The target was a pyrin domain-containing protein from Salmoninae, possibly a single domain of it: MVISSAQLLNIMEDLDSDGLKRFQWFLTQGVLNDYPPIPKSLLENRDRMDTVDKMVQSYRLDGAVTITLKILEKMNQNSLAGKLKKYI

The starting antibody Fv, numbered sequentially along each chain, was: VH: QVQLVQSGAEVKKPGASVKVSCKGSGYTFKDRSLHWVRQAPGQRLEWIGEIVPYFGITKYNQKFKGRVTLTVDISASTAYMELSSLRSEDTAVYYCARIFRGSPPLYGFDIWGQGTLVTVSS VL: DVVMTQSPLSLPVTPGEPASISCRSSQSLGLHGGVYGLNWYLQKPGQSPQLLIYGASNRFSGVPDRFSGSGSGTDFTLKISRVEAEDVGVYYCMQDFQTPYTFGQGTKVEIK

This is the structural model for those sequences.
């Protein structure tokens, strides 16, 4: 079963505003060697939908899912990472 | 030196299964997805599927639906492709290949294993 | 599935002369940012494939500059400005725009 951008957005919508900022910070730092960081200028003042769009544009959908799982792991959002894994 | 080393050639009968291994070295194995591609004699290359080792996430070519299973053993830096219910048309050289990510969102397969010949004959 | 069609399928060449290989896809391979999910590989006799070009036009590290890729949308070309003896083998285009990833039939380049 292929996850959709809408399902990824549902995961992102469970982050509060501080969680979104921290998630975006991880995207600018690089969390997996194979996934180049997203420039900070592309994420400034972007909402959850824009953030999903930028991840998919940078990493394609499959890569966006992988990166999201890694960032949620680093944020100790294990319940939310588990929810995302169920869609896969 | 980055390399992918595959298990040796196999001869199988129709209806059997085969499991090909692919050992990665010279890089952090869990960081790169691995893809499997085959080439039957005189035919074009054919993508089988991919596995993301860190999370065990797989994606398969639907042509092989239900017959292929991709797995990894992170501690051994080894990926496996198992193909079941073998037919004569499954006779091919099977390759593992590592993903290369260029400037986003571009890809390629930068490192290939040496290939594993699987022969399916009665 | 995206169908990839190469031409010619056989390409005898004289060393030092140019060569050109065409690859056409059954649908656009366009990605965000005006780039394309199109690779070129060379499989030399008895060897595994090796990456030459990714993103339609980007030479992979270590690939000689006599190799160049171009094209957009559904029509792509690999050019070799001056063919050398070591360039013999089968050239494949591959789309990585969407799964399943698919290859062209191959173009066998050989010295005549």
């Amino acid at each position: 079963m292929v996850i959709s951008s809408a399902q990824l957005l549902n995961i992102m919508e469970d982050l509060d505003s501080d969680g979104l900022k921290r998630f975006q910070w991880f995207l600018t730092q690089g969390v997996l060697n194979d996934y180049p960081p997203i420039p900070k200028s592309l994420l400034e003042n972007r909402d959850r939908m824009d953030t999903v769009d930028k991840m998919v544009q940078s990493y394609r959908l499959d890569g966006a899912v992988t990166i999201t799982l890694k960032i949620l792991e680093k944020m100790n959002q294990n319940s939310l990472a588990g929810k995302l894994k169920k869609y896969i | 030196q980055v390399q992918l080393v595959q298990s040796g050639a196999e001869v199988k009968k129709p209806g059997a299964s085969v499991k090909v291994s692919c050992k990665g070295s010279g890089y952090t194995f869990k960081d790169r997805s691995l893809h499997w591609v085959r080439q039957a004699p005189g035919q074009r290359l054919e993508w089988i599927g991919e596995i993301v080792p860190y999370f065990g996430i797989t994606k398969y070519n639907q042509k092989f639906k239900g017959r292929v299973t991709l797995t990894v053993d992170i501690s051994a830096s080894t990926a496996y492709m198992e193909l079941s219910s073998l037919r004569s048309e499954d006779t091919a050289v099977y390759y593992c290949a590592r993903i290369f990510r260029g400037s986003p969102p571009l890809y390629g397969f930068d490192i290939w294993g040496q290939g594993t010949l699987v022969t399916v004959s009665s | 599935d995206v169908v990839m069609t190469q031409s010619p399928l056989s390409l005898p060449v004289t060393p030092g002369e140019p060569a050109s290989i065409s690859c056409r896809s059954s649908q656009s391979l366009g990605l965000h940012g005006g780039v394309y999910g199109l690779n070129w590989y060379l499989q030399k006799p008895g060897q595994s494939p090796q990456l030459l070009i990714y993103g339609a036009s980007n030479r992979f590290s270590g690939v000689p500059d006599r190799f160049s890729g171009s094209g957009s949308g559904t029509d792509f070309t690999l050019k070799i400005s001056r063919v050398e003896a070591e360039d013999v083998g089968v050239y494949y285009c591959m789309q990585d725009f969407q799964t399943p990833y698919t290859f062209g039939q191959g173009t066998k380049v050989e010295i005549k």

All structures and binding outcomes here were computed rather than measured.

The first variant put arginine in place of heavy-chain Tyr107, which lay against target Arg60 and hydrogen-bonded to the backbone of target Tyr59. Predicted affinity rose, and this became the running best. Arginine kept both contacts and added a salt bridge to target Asp62, despite the positive Arg60 nearby. Either that bridge or the removal of the ring may have helped.

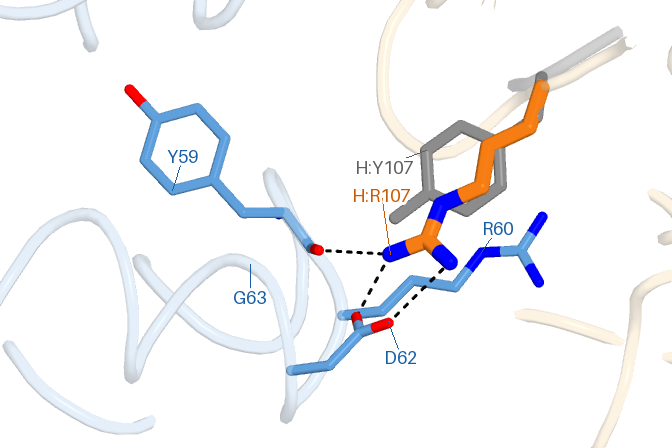
Arginine (orange) in place of heavy-chain Tyr107 (gray), with target Tyr59, Arg60, Asp62 and Gly63 in blue. Only one of the repeated predictions is pictured each time, with dashes for its possible hydrogen bonds; a bond that most other predictions lack is treated as absent in the text.

Next came phenylalanine in place of heavy-chain Tyr54, which touched and hydrogen-bonded to target Lys70 and Glu73. This was a predicted loss, so tyrosine stayed. The ring still met Lys70, but both hydrogen bonds were gone, suggesting that the hydroxyl mattered beside these charged residues.

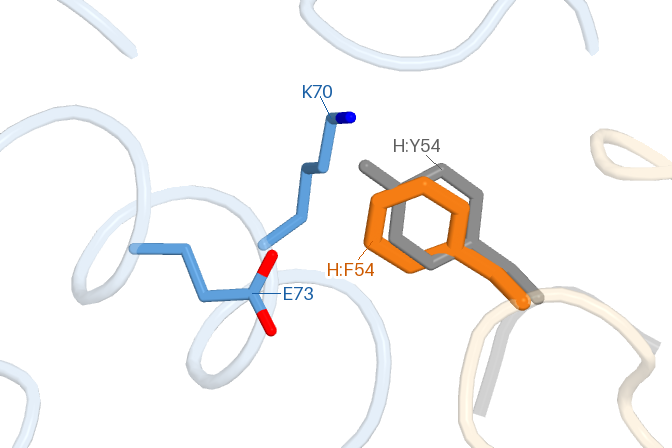
Phenylalanine in place of heavy-chain Tyr54, with target Lys70 and Glu73.

One variant combined glutamate in place of heavy-chain Arg107, arginine in place of light-chain Gly37 and glycine in place of light-chain Asp96. The old residues all met target Arg60: Arg107 lay against it, Gly37 grazed it and Asp96 formed a salt bridge with it. Predicted affinity fell sharply, and the set was dropped. No reliable bound arrangement emerged. Disrupting the surroundings of Arg60 was a plausible cause, though no single substitution could be blamed.

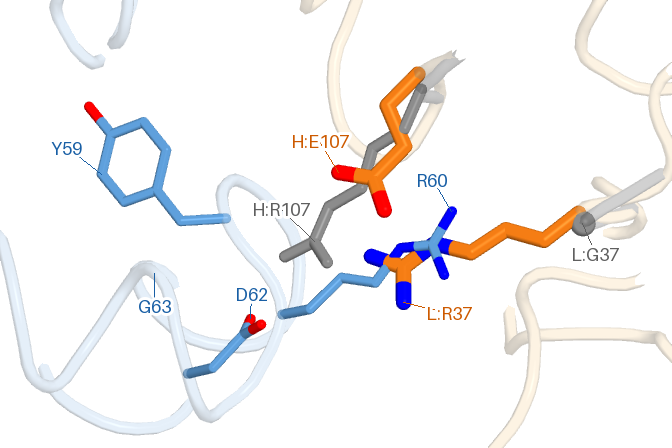
Glutamate in place of heavy-chain Arg107 and arginine in place of light-chain Gly37, overlaid on the earlier pose with target Tyr59, Arg60, Asp62 and Gly63.

Glycine was then tried in place of heavy-chain Pro105, whose backbone hydrogen-bonded to target Arg60. The substitution was computed to be favorable and joined the running best. Glycine retained that bond and added backbone-to-backbone hydrogen bonds with target Gln57 and Ser58. Proline restricts the backbone and lacks an amide hydrogen, so glycine probably let the loop fit the target more closely.

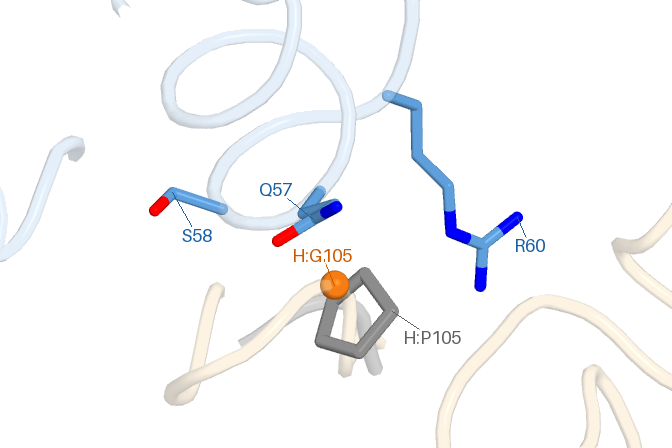
Glycine in place of heavy-chain Pro105, with target Gln57, Ser58 and Arg60.

Serine went in place of light-chain Asp96, which held target Arg60 through a salt bridge and a backbone hydrogen bond. The predicted loss was large, and aspartate stayed. The backbone bond survived and light-chain Phe97 added another to Arg60, but the bridge was gone. Neutral hydrogen bonds apparently could not replace the negative charge.

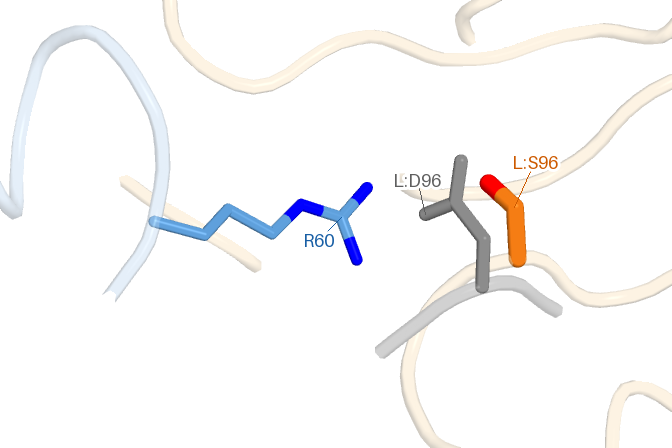
Serine in place of light-chain Asp96, with target Arg60.

Another variant had tyrosine in place of heavy-chain Asp31, which touched target Leu32 and hydrogen-bonded to target Asn33. By the model, it was less likely to bind, and it was set aside. Tyrosine left Asn33 for target Lys70, while heavy-chain Tyr54 lost its hold on that lysine. The larger residue seemed to give up one partner only to compete for a neighbor's.

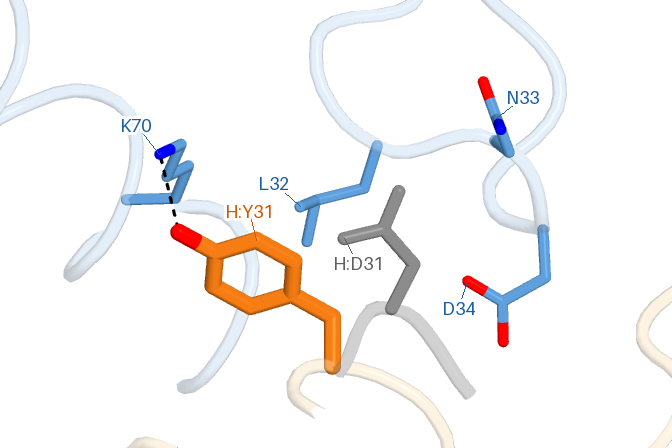
Tyrosine in place of heavy-chain Asp31, with target Leu32, Asn33, Asp34 and Lys70.

Then came lysine in place of heavy-chain Tyr54, the hydrogen-bonding partner of target Lys70 and Glu73. Predicted affinity fell, leaving the running best unchanged. The new lysine lay against Lys70 and did not pair with Glu73, so repulsion probably compounded the lost hydrogen bonds.

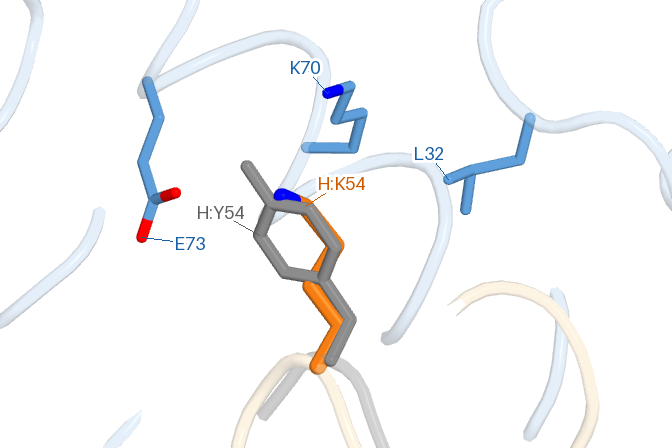
Lysine in place of heavy-chain Tyr54, with target Leu32, Lys70 and Glu73.

Three substitutions arrived together: asparagine in place of heavy-chain Glu50, aspartate in place of heavy-chain Phe55 and glutamate in place of light-chain Leu31. Glu50 had sat near the like-charged target Asp62, Phe55 had covered target Thr66, Leu69, Lys70 and Lys85, and Leu31 had touched target Arg60. The combination was computed to be strongly unfavorable and was discarded. The model could not place this antibody with confidence. Putting a charge where an aromatic ring had packed may have been costly, but that effect was not isolated.

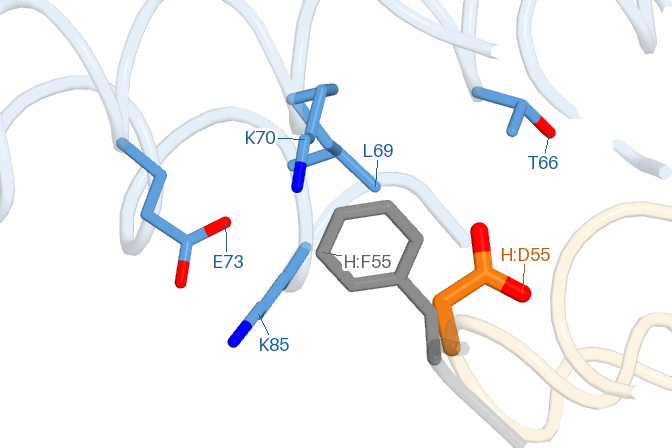
Aspartate in place of heavy-chain Phe55, with target Thr66, Leu69, Lys70, Glu73 and Lys85.

Glutamine was tried in place of heavy-chain Arg107, which rested on target Arg60 and paired with target Asp62. Predicted affinity was about the same, and arginine was retained. Glutamine still touched Arg60, while heavy-chain Lys59 took over the salt bridge to Asp62. A positive charge at position 107 therefore looked dispensable, and a flexible polar side chain might have been enough.

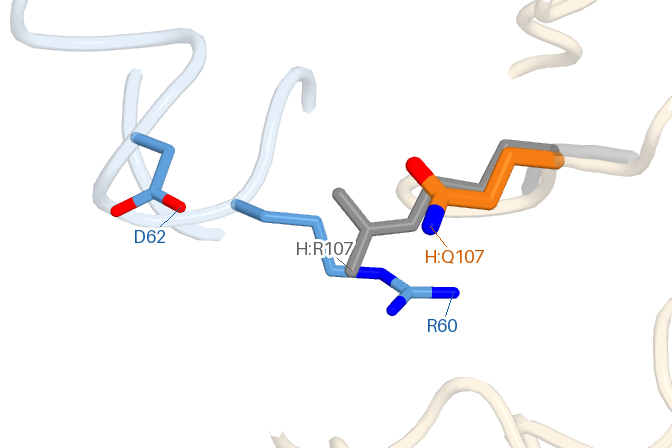
Glutamine in place of heavy-chain Arg107, with target Arg60 and Asp62.

The next variant put glutamate in place of heavy-chain Tyr54, again changing the partner of target Lys70 and Glu73. It was computed to be roughly neutral, so the running best kept tyrosine. Glutamate formed a salt bridge with Lys70 but sat near the negative Glu73. The attraction may have just balanced that repulsion and the lost tyrosine contacts.

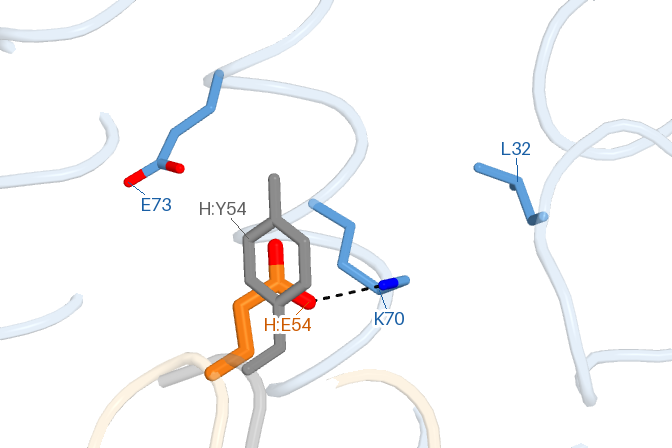
Glutamate in place of heavy-chain Tyr54, with target Leu32, Lys70 and Glu73.

Leucine in place of heavy-chain Tyr54 was then combined with phenylalanine in place of light-chain Gly37 and serine in place of light-chain Asp96. The tyrosine had engaged target Lys70 and Glu73, while the glycine had brushed target Arg60 and the aspartate had paired with it. This variant was far less likely to bind, by the model, and was not kept. It gave no dependable complex to inspect. The serine had been damaging alone and probably contributed, but the shares of the other two were unknown.

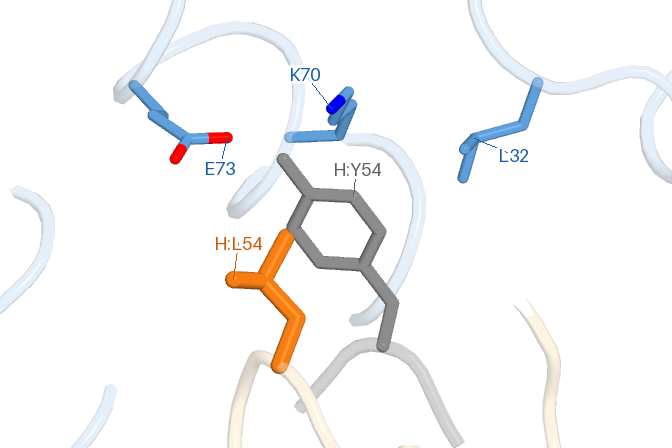
Leucine in place of heavy-chain Tyr54, with target Leu32, Lys70 and Glu73.

Glycine went in place of light-chain Leu31, which leaned on target Arg60. A predicted loss followed, and leucine stayed. Glycine made no lasting contact with the target, suggesting that the leucine side chain had helped hold Arg60 in position.

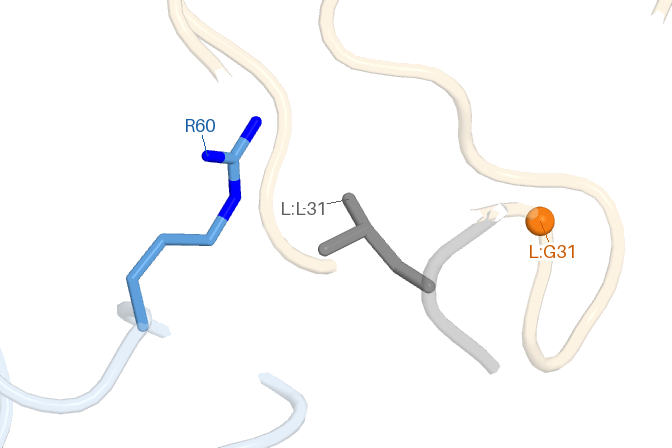
Glycine in place of light-chain Leu31, with target Arg60.

Next was lysine in place of heavy-chain Arg101, which touched target Asp34 and Tyr35, formed a salt bridge with Asp34 and hydrogen-bonded to the backbone of target Tyr59. Predicted affinity fell steeply, so arginine remained. Lysine preserved the packing and the bridge, but hydrogen-bonded to Tyr35 instead of Tyr59. Charge alone seemed insufficient, perhaps because arginine's broad guanidinium group can donate hydrogen bonds in several directions and link separate stretches of the target.

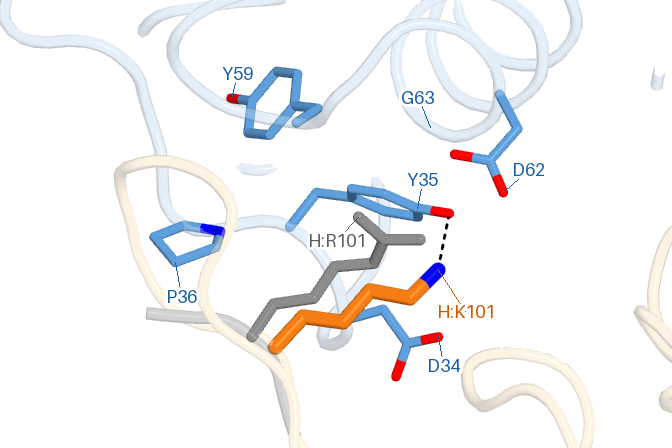
Lysine in place of heavy-chain Arg101, with target Asp34, Tyr35, Pro36, Tyr59, Asp62 and Gly63.

Glutamine was then put in place of light-chain Gly37, which only skimmed target Arg60. The result was a large predicted loss, and glycine was kept. Glutamine packed against Arg60 and no contact was lost, so the contacts did not explain the outcome. The site may have needed glycine's small size or backbone freedom.

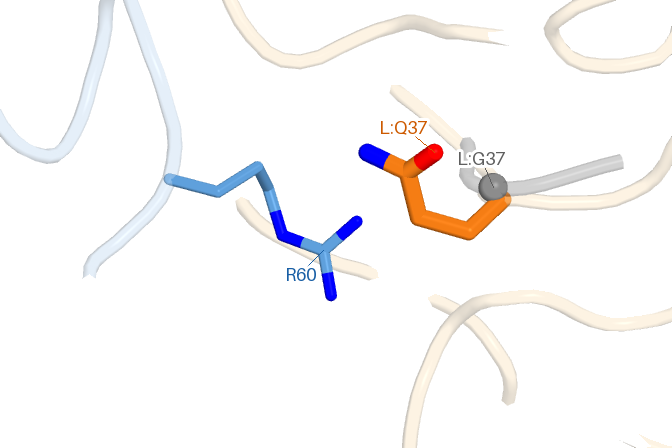
Glutamine in place of light-chain Gly37, with target Arg60.

Histidine went in place of heavy-chain Arg32, which lay against target Asp34 and formed a salt bridge with it. By the model, this variant was more likely to bind, and it became the running best. Histidine kept the packing without the bridge, which left the improvement unexplained. Possibly a second arginine was unnecessary where heavy-chain Arg101 already paired with Asp34.

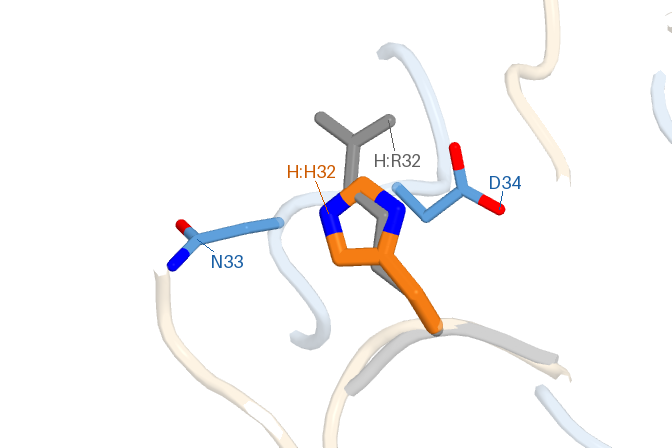
Histidine in place of heavy-chain Arg32, with target Asn33 and Asp34.

Another variant changed the heavy chain at three sites, with glutamate in place of Tyr54, leucine in place of Ile99 and glutamate in place of Pro104. Tyr54 had hydrogen-bonded to target Lys70 and Glu73, whereas Ile99 had scarcely reached target Asp34, and Pro104 had only brushed target Gln57 and Ser58. The set brought a predicted gain and was carried forward. Glu54 packed and formed a salt bridge with Lys70, though still near Glu73. Leu99 remained peripheral, and Glu104 hydrogen-bonded to Gln57. Because Glu54 alone had been neutral in an earlier background, the new bond to Gln57 was a plausible contributor, but no one substitution could be credited.

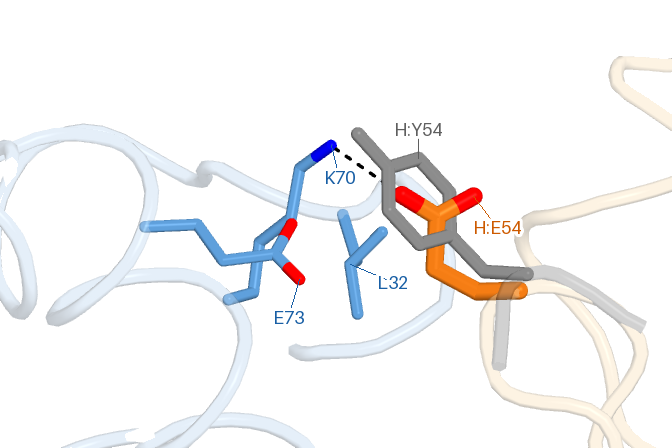
Glutamate in place of heavy-chain Tyr54, with target Leu32, Lys70 and Glu73.

That variant was the best overall, with a large predicted gain over the start. It carried heavy-chain His32, Glu54, Leu99, Glu104, Gly105 and Arg107 with an unchanged light chain, and its sequence was: VH: QVQLVQSGAEVKKPGASVKVSCKGSGYTFKDHSLHWVRQAPGQRLEWIGEIVPEFGITKYNQKFKGRVTLTVDISASTAYMELSSLRSEDTAVYYCARLFRGSEGLRGFDIWGQGTLVTVSS VL: DVVMTQSPLSLPVTPGEPASISCRSSQSLGLHGGVYGLNWYLQKPGQSPQLLIYGASNRFSGVPDRFSGSGSGTDFTLKISRVEAEDVGVYYCMQDFQTPYTFGQGTKVEIK

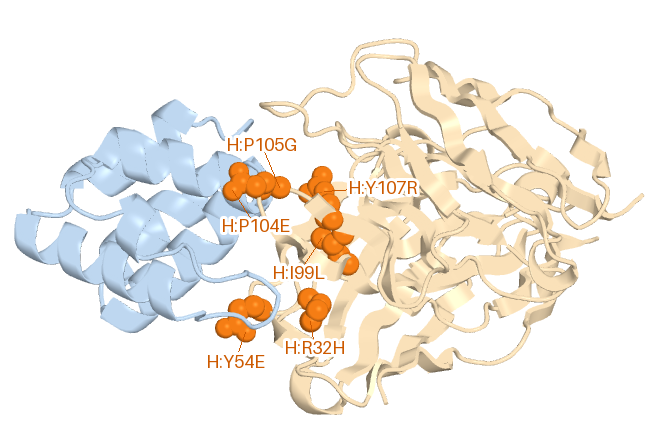
The final complex, with the target pale blue, the binder pale orange and the side chains that differ from the start as orange spheres.

Taken together, the predictions favored a binder that surrounded target Arg60 with a negative charge at light-chain position 96, a hydrophobic side chain at light-chain 31 and glycine at light-chain 37. On the heavy chain, they favored arginine at 101 for target Asp34 and Tyr59, glycine at 105 for backbone pairing with target Gln57 and Ser58, and arginine or glutamine at 107. They also preferred heavy-chain Asp31 and His32 beside target Asn33 and Asp34, and tyrosine or glutamate at heavy-chain 54 as a polar partner for target Lys70. Support for keeping the aromatic heavy-chain Phe55, and for adding heavy-chain Leu99 and Glu104, came only from combined substitutions.

The changes to avoid, by the model, were removing the light-chain charge or packing around target Arg60, enlarging light-chain Gly37, putting a bulky ring at heavy-chain 31, facing target Lys70 with lysine or phenylalanine at heavy-chain 54, and treating lysine as a stand-in for heavy-chain Arg101.